Designing an antibody Fv against a Bacteroidota Aha1-like protein

The surface this antibody covers is made mostly of loops, with a little strand and helix, and mixes polar, acidic and aromatic side chains. It belongs to an Activator of Hsp90 ATPase homologue 1/2-like C-terminal domain-containing protein from Bacteroidota.

Target sequence: MEFTLKTTLNAQAKDIYNAWISSEGHTKMTGGKATASNKIGGSFTAWNGYIQGENLVLEQDKRIVQSWRTSQFESHEEDSQVEVLLVEKGDSTELTLIHSKVPESGEHYIKGWDEHYFQPMKKYFTKN

Starting Fv: VH: QVQLKQSDAELVKPGASVKISCKASGYTFTYYNIHWVKQKPEQGLDWIGYINPYADITKYNEKFKDKVTLTADKSSSTASMHLNSLTSEDSAVYFCKRRDRPIEYWGQGTTLTVSS VL: DILMTQSHKFMSTSVGDRVSITCKASQDVGKFLAWYQQKPGRSPKVLIYSISNRQTGVPDRFTGSGSGTDFTLTISNVQSEDLTDYFCQQSFTAVITFGVGTKLELK

Predicted complex (target, then binder):
């Protein structure tokens, strides 16, 4: 299956992009330990190894495409794909997340993206 | 240390119901599916199904779907298997396991004896 | 469902020997083939996954091979602790199935 999610973040696209593809940035914005690469073909993990995959497309400050699976993927289930699109809207950025090739059992990832990514990211990118 | 500790052996009468529990420790319970497997004496292993404890999503082997209900309690990190309408064919050792590539962890097994 | 057939329920061997246990699937299972060891009164333990990859902590004397429908677990230099039960398993489909097992016994 496939689903599309959107959120608005109080940050420039470059800051969101760079946080997503770096170990330190991804860890800080989510609160879960991540390892990341800024190279096509590079591997990443997130949430203490719960999520893993590799970079498929990297368009600086605009678009990230990654293969994506969790420890809950069964052996017969192929990797899913996550596409992150960043469009600046004045002082903020609209993030569009397209999650495709999701296993039939993966509908719960919709709520997971909000709880473990969008909500933490809104807090992280909000300045006091 | 990852550990799956199952409930004690059960001796029950035909027609009753039973719940077999599997308490997880040493890892994030909601990150992994819990699978259940049946083993009758001198026979192979039968895969029963799994539960995703994060979302309470279950998958059943069709041959067990009317016999078995799988549940998970996040607050106690415990997966449970409920078997109904017990017959002698349900007498077996039942295992829970955490499936992850490449590492698997198994509970010690729970022996169920259905005796008239 | 995919039927997993282990043609020998029992096999006799001696310590130090080389033994091969076979498993045949009723259809192609790709790389989704694993081998398990089970000692009496204990839970199964995975030895080999994806046909030929040894699980962490499994000795080098255990090797897996095969493709398509025909698979083999080979134990070189058999040790006394290896004289127990071995099962193959497929996970190519959502319904996981196992072979009935092969018991290695002392000759």
């Amino acid at each position: 299956m496939e689903f599309t999610l959107k959120t608005t973040l109080n940050a420039q696209a470059k800051d969101i992009y760079n946080a997503w593809i770096s170990s330190e940035g991804h860890t800080k914005m989510t609160g879960g330990k991540a390892t990341a690469s800024n190279k096509i073909g590079g591997s990443f993990t997130a949430w203490n190894g719960y999520i893993q995959g590799e970079n498929l497309v990297l368009e600086q400050d605009k678009r990230i495409v990654q293969s994506w699976r969790t420890s809950q993927f069964e052996s017969h289930e192929e990797d899913s794909q996550v596409e992150v699109l960043l469009v600046e809207k004045g002082d903020s950025t609209e993030l569009t997340l397209i999650h495709s090739k999701v296993p039939e059992s993966g509908e719960h990832y919709i709520k997971g993206w909000d709880e473990h990514y969008f909500q933490p990211m809104k807090k992280y990118f909000t300045k006091n | 240390q990852v550990q799956l500790k199952q409930s004690d052996a059960e001796l029950v009468k035909p027609g009753a119901s039973v719940k077999i529990s599997c308490k997880a420790s040493g890892y994030t319970f909601t990150y992994y599916n819990i699978h259940w497997v049946k083993q009758k004496p001198e026979q192979g292993l039968d895969w029963i199904g799994y539960i995703n404890p994060y979302a309470d999503i279950t998958k059943y082997n069709e041959k067990f779907k009317d016999k078995v209900t799988l549940t998970a309690d996040k607050s106690s990190s415990t997966a449970s298997m409920h078997l109904n309408s017990l017959t002698s064919e349900d007498s077996a050792v039942y295992f829970c396991k955490r499936r992850d590539r490449p590492i698997e962890y198994w509970g010690q097994g729970t022996t169920l004896t259905v005796s008239s | 469902d995919i039927l997993m057939t282990q043609s020998h329920k029992f096999m006799s061997t001696s310590v130090g020997d080389r033994v091969s246990i076979t498993c045949k699937a009723s259809q192609d299972v790709g790389k989704f083939l694993a081998w398990y060891q089970q000692k009496p009164g204990r839970s199964p333990k995975v030895l080999i996954y994806s046909i030929s990859n040894r699980q962490t902590g499994v000795p080098d004397r255990f090797t897996g091979s095969g493709s398509g429908t025909d698979f083999t677990l080979t134990i070189s230099n058999v040790q006394s602790e290896d004289l127990t039960d071995y099962f193959c398993q497929q996970s190519f489909t959502a319904v996981i199935t196992f072979g009935v097992g092969t018991k290695l016994e002392l000759k």

All structures and binding outcomes here are computed predictions, not laboratory measurements. Residues are numbered sequentially along each chain, not by an antibody convention.

At the start, heavy-chain T30, N33 and N52 hydrogen-bond to target Q72, while heavy-chain N33, H35, Y50 and R99 surround target E74. Heavy-chain Y31 and Y32 meet target S71, and heavy-chain Y54, A55 and I57 lie against target H108. Light-chain F32 and S91 reach target S75. Each design is made from, and compared with, the best so far, called the incumbent.

1. Q: What is the predicted verdict on light-chain S91R? A: Neutral. This CDR-L3 serine hydrogen-bonds to target S75 through its backbone and side chain, whereas arginine simply rests against S75. Either the packing compensates or those bonds contribute little. The starting design remains the incumbent.

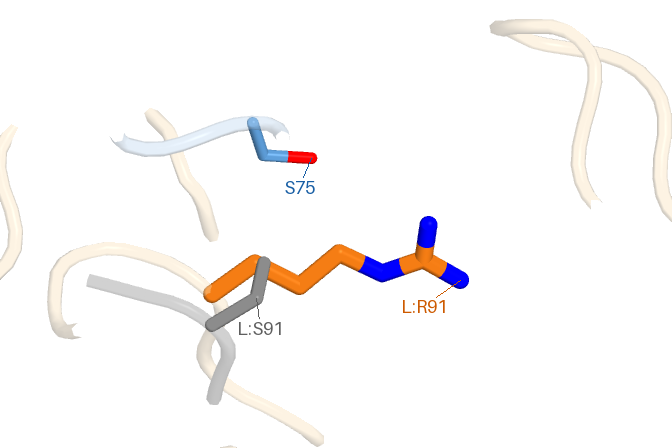
Light-chain S91R is shown beside target S75, with the old side chain gray, the new one orange and the target residue blue. Each close-up shows one of several predicted models, with close polar atoms joined by dashes; the text counts only contacts that most of the models share.

2. Q: Hypothetically, would heavy-chain P102A make this Fv worse at binding or better? A: Better, by prediction, and the change is kept. Neither residue at this CDR-H3 position makes a lasting target contact, and light-chain S91 loses its backbone hydrogen bond to target S75, so contacts do not explain the gain. Removing proline may let the loop settle differently.

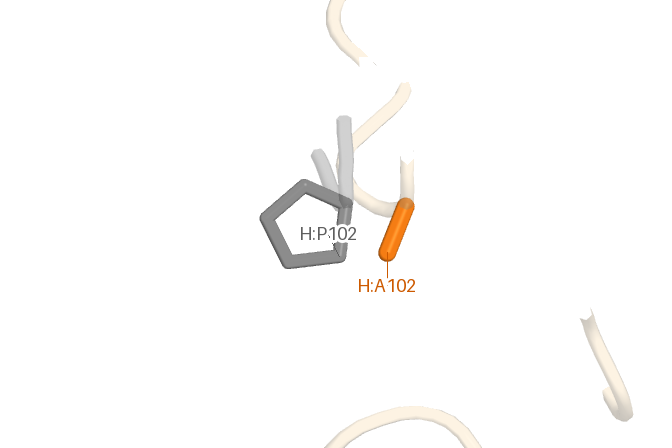
Heavy-chain P102A is shown, with no target residue near enough to draw.

3. Q: Is light-chain F92K expected to weaken binding? A: No, it is predicted to strengthen it, and is carried forward. Phenylalanine and lysine alike only graze target H76 from CDR-L3, and heavy-chain R99 loses its salt bridge to target E74. Lysine may suit a largely exposed position near acidic loops, but no new contact accounts for the improvement.

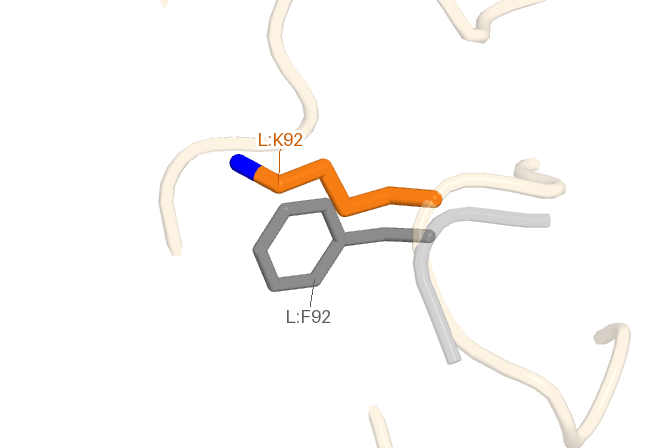
Light-chain F92K appears without any target residue in drawing range.

4. Q: What is the computed verdict on heavy-chain N52D? A: Strongly detrimental, so the incumbent stands. Both asparagine and aspartate hydrogen-bond to target Q72 from CDR-H2, leaving the drop unexplained by contacts. Their shapes are similar, which suggests that a negative charge is costly here.

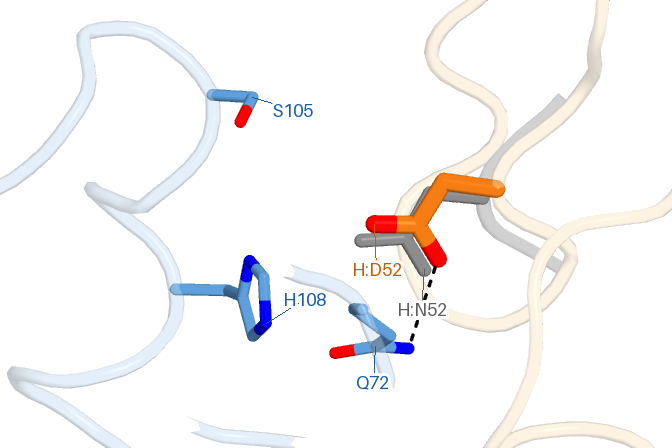
Heavy-chain N52D is shown with target Q72, S105 and H108.

5. Q: Would heavy-chain Y32T make predicted binding worse or better? A: Worse, and the change is dropped. The CDR-H1 tyrosine lies against target S71, while the shorter threonine only brushes S71 and Q72. Heavy-chain R99 also loses its hydrogen bond to target S75, and packing against target H76 passes from light-chain A94 to light-chain F32. The ring probably fills space that threonine cannot.

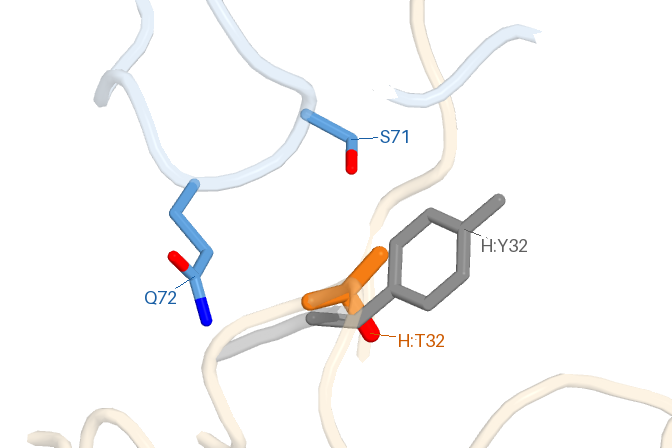
Heavy-chain Y32T is shown beside target S71 and Q72.

6. Q: Do heavy-chain T28I and Y32F, together with light-chain G30K and S91A, weaken modelled binding? A: No, they are predicted to strengthen it, and all are kept. Heavy-chain F32 preserves the packing against target S71, suggesting that the ring matters more than the hydroxyl. Light-chain A91 gives up the serine's hydrogen bonds to target S75, while heavy-chain position 28 and light-chain position 30 have no persistent target contact before or after. Elsewhere, heavy-chain Y31 gains a hydrogen bond to the backbone of target W47, and light-chain F32 replaces light-chain A94 against target H76. No single change can take the credit.

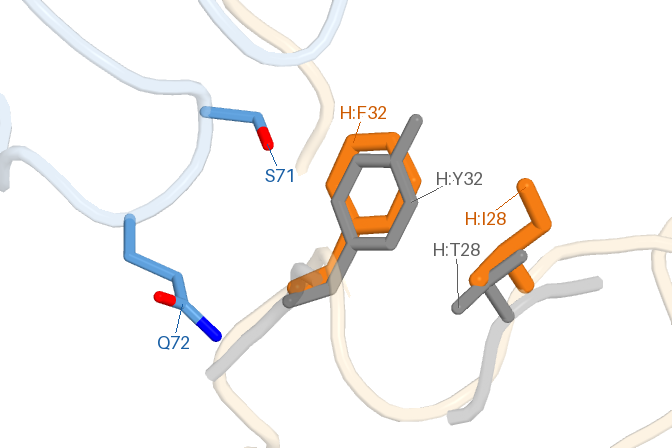
Heavy-chain Y32F and T28I are shown with target S71 and Q72.

7. Q: What is the predicted verdict on light-chain K92N? A: Neutral, so lysine stays. Both residues only skim target H76, although light-chain F32 loses its packing there. Since uncharged asparagine does about as well, the earlier gain at this position may owe more to removing phenylalanine than to adding charge.

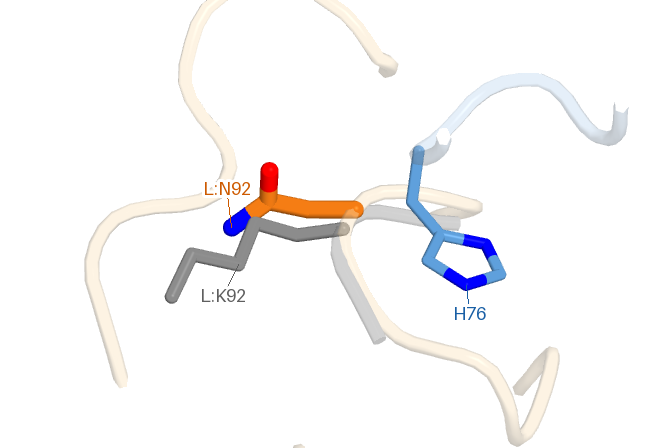
Light-chain K92N is shown near target H76.

8. Q: Hypothetically, would heavy-chain H35K, N52Q, P53L and K59N together make binding worse or better? A: Far worse, by prediction, and none is kept. In the incumbent, heavy-chain H35 and N52 hydrogen-bond to target E74 and Q72 respectively, while heavy-chain P53 and K59 make only glancing contact. The changed Fv cannot be placed reliably on the target, so its contacts are unknown. Disrupted hydrogen bonding is plausible, but the blame cannot be divided.

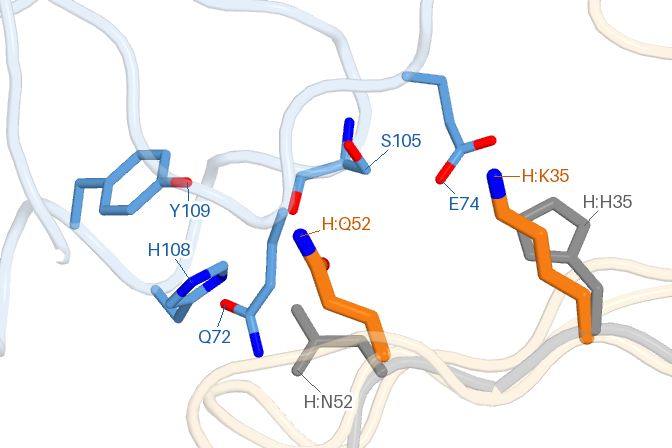
Heavy-chain N52Q and H35K are laid onto the incumbent's pose, beside target Q72, E74, S105, H108 and Y109.

9. Q: Is heavy-chain N33R predicted to weaken binding? A: Yes, greatly, so asparagine stays. From CDR-H1, it packs against target Q72 and hydrogen-bonds to that residue's backbone and to target E74. Arginine keeps the Q72 contacts and forms salt bridges with target E74 and E77, and light-chain A91 gains a backbone hydrogen bond to target H76. However, heavy-chain Y50 loses its packing against target E74, and heavy-chain R99 its hydrogen bond to target S75. The bulky arginine probably crowds its neighbors, outweighing the attractive charge pairing.

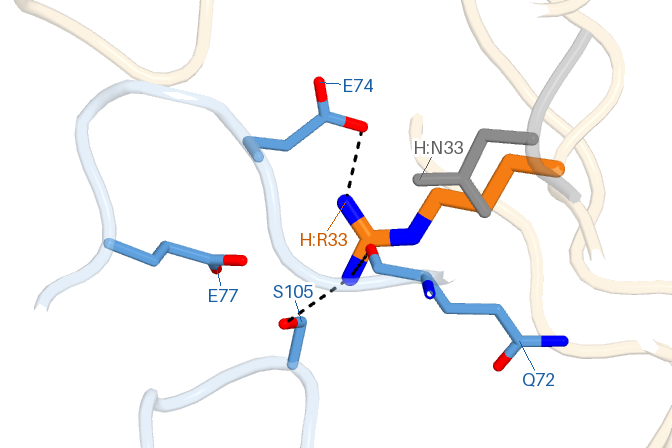
Heavy-chain N33R is shown among target Q72, E74, E77 and S105.

10. Q: What is the modelled verdict on heavy-chain P53N? A: Neutral, and the incumbent stands. The CDR-H2 proline scarcely reaches target Q72, and asparagine finds no stable partner on the target, so there seems to be little contact to lose.

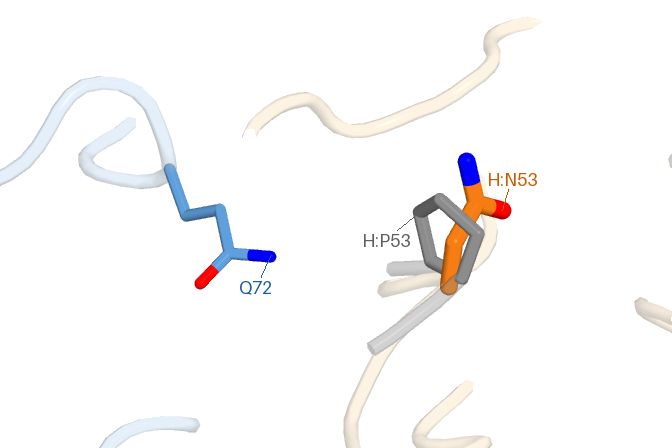
Heavy-chain P53N is shown near target Q72.

11. Q: Would heavy-chain Y31G make computed binding worse or better? A: Worse, so tyrosine stays. Glycine retains the backbone hydrogen bond to target S71 but loses the packing against target Y50 and the hydrogen bond to the backbone of target W47. Those side-chain contacts probably matter, and glycine may also loosen CDR-H1.

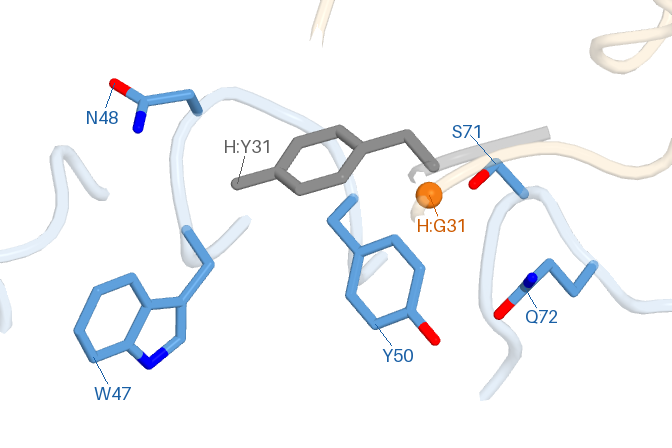
Heavy-chain Y31G is shown with target W47, N48, Y50, S71 and Q72.

12. Q: Do heavy-chain T30N, N52D, I57P and R99Y together weaken predicted binding? A: Yes, severely, and all are discarded. In the incumbent, heavy-chain T30 and N52 hydrogen-bond to target Q72, heavy-chain I57 rests on target S105, and heavy-chain R99 hydrogen-bonds to target S75. No trustworthy arrangement emerges for the new complex. Heavy-chain N52D is very damaging alone in design 4 and may suffice here, so the other changes cannot be judged.

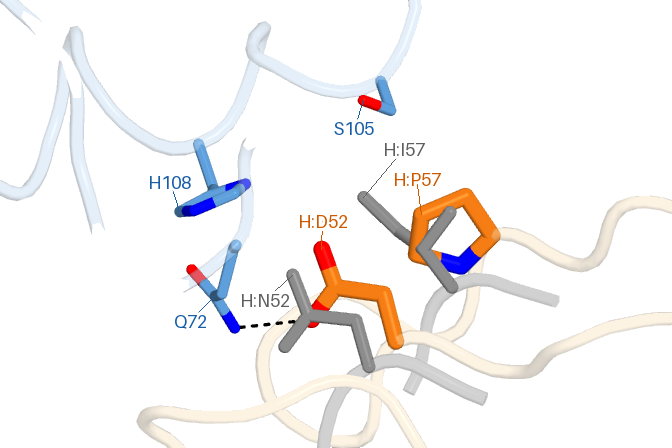
Heavy-chain N52D and I57P are shown with target Q72, S105 and H108.

13. Q: What is the predicted verdict on heavy-chain K59L? A: Detrimental, and the change is dropped. The CDR-H2 lysine just reaches target E104, whereas leucine holds no consistent target contact. Opposite charges attract even without close packing, which may explain why so light a contact matters.

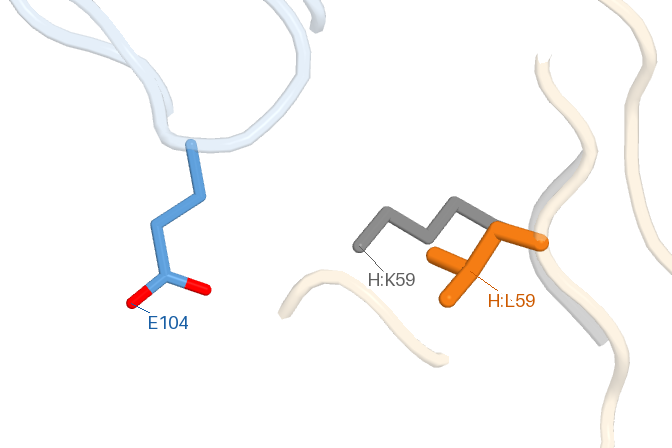
Heavy-chain K59L is shown near target E104.

14. Q: Hypothetically, would heavy-chain K59T make binding worse or better? A: Worse, by prediction, so lysine stays. Threonine also loses the contact with target E104. Both a polar and a hydrophobic replacement fall short, pointing to lysine's charge and reach as the useful features.

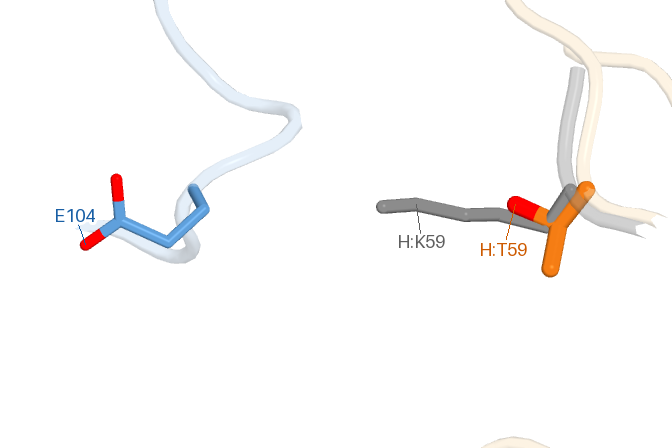
Heavy-chain K59T is shown near target E104.

15. Q: Is heavy-chain Y54T expected to weaken binding? A: No, it is predicted to strengthen it, and this design becomes the incumbent. The CDR-H2 tyrosine lies against target H108. Threonine keeps that packing and adds a hydrogen bond to target Q72, probably because a short polar side chain fits better between the two.

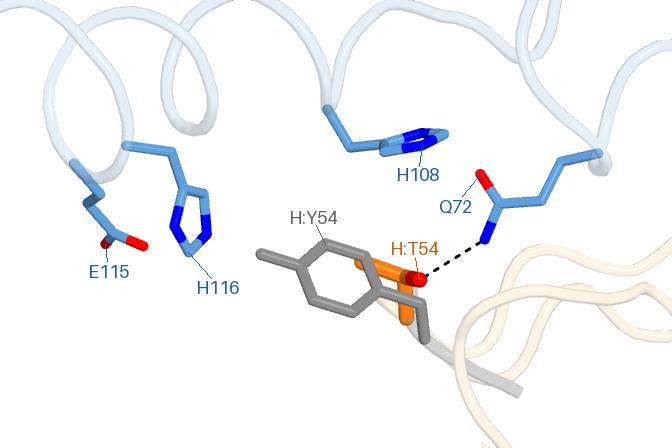
Heavy-chain Y54T is shown with target Q72, H108, E115 and H116.

16. Q: What is the computed verdict on heavy-chain I57T? A: Neutral, so isoleucine stays. It packs against target S105 and H108 from CDR-H2, while threonine only grazes S105. The incumbent's salt bridge between heavy-chain K59 and target E104 also disappears. The contacts do not explain why these losses cost so little.

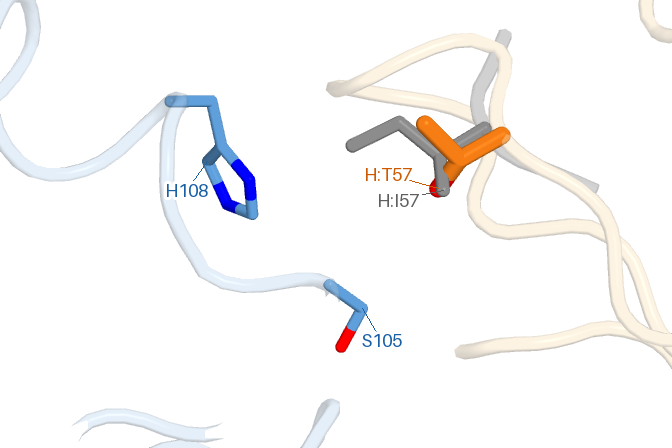
Heavy-chain I57T is shown beside target S105 and H108.

The best overall is design 15, which carries heavy-chain T28I, Y32F, Y54T and P102A with light-chain G30K, S91A and F92K. It is predicted to bind far better than the starting Fv, and its interface is modelled with confidence.

Final Fv: VH: QVQLKQSDAELVKPGASVKISCKASGYIFTYFNIHWVKQKPEQGLDWIGYINPTADITKYNEKFKDKVTLTADKSSSTASMHLNSLTSEDSAVYFCKRRDRAIEYWGQGTTLTVSS VL: DILMTQSHKFMSTSVGDRVSITCKASQDVKKFLAWYQQKPGRSPKVLIYSISNRQTGVPDRFTGSGSGTDFTLTISNVQSEDLTDYFCQQAKTAVITFGVGTKLELK

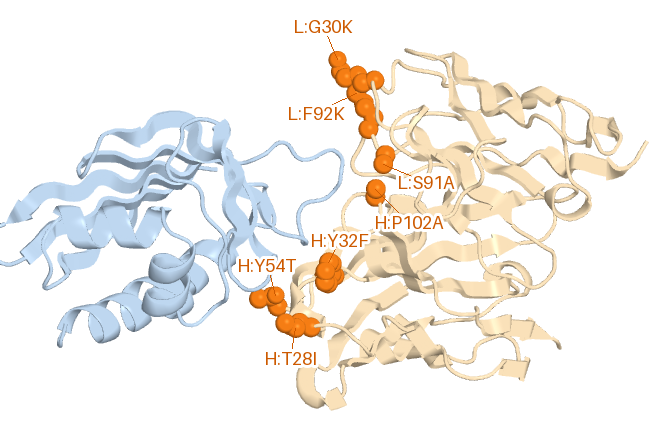
The whole final complex shows the target in pale blue and the Fv in pale orange, with side chains that differ from the start as orange spheres.

The predictions favor a binder that surrounds target Q72 and E74 with compact, uncharged hydrogen-bonding groups. Heavy-chain N33, N52, T54 and the backbone of T30 hold target Q72, while heavy-chain N33 and H35 bond to target E74 and heavy-chain Y50 packs against it.

Around this center, they favor aromatic side chains: heavy-chain Y31 against target Y50 and the W47 backbone, and a ring at heavy-chain position 32 against target S71. A long, positive side chain suits heavy-chain position 59, opposite target E104. Heavy-chain R101 bonds to target Q52 and light-chain F32 covers target S75 and H76, though neither is tested by substitution. Heavy-chain positions 53 and 57 and light-chain position 91 appear more forgiving. Polar residues fare better than phenylalanine at light-chain position 92, and alanine better than proline at heavy-chain position 102.

On the heavy chain, the predictions argue against aspartate at 52, arginine at 33, removing the rings at 31 or 32, and giving up the positive charge at 59. Here, preserving the fit around target Q72 and E74 appears to matter more than adding salt bridges.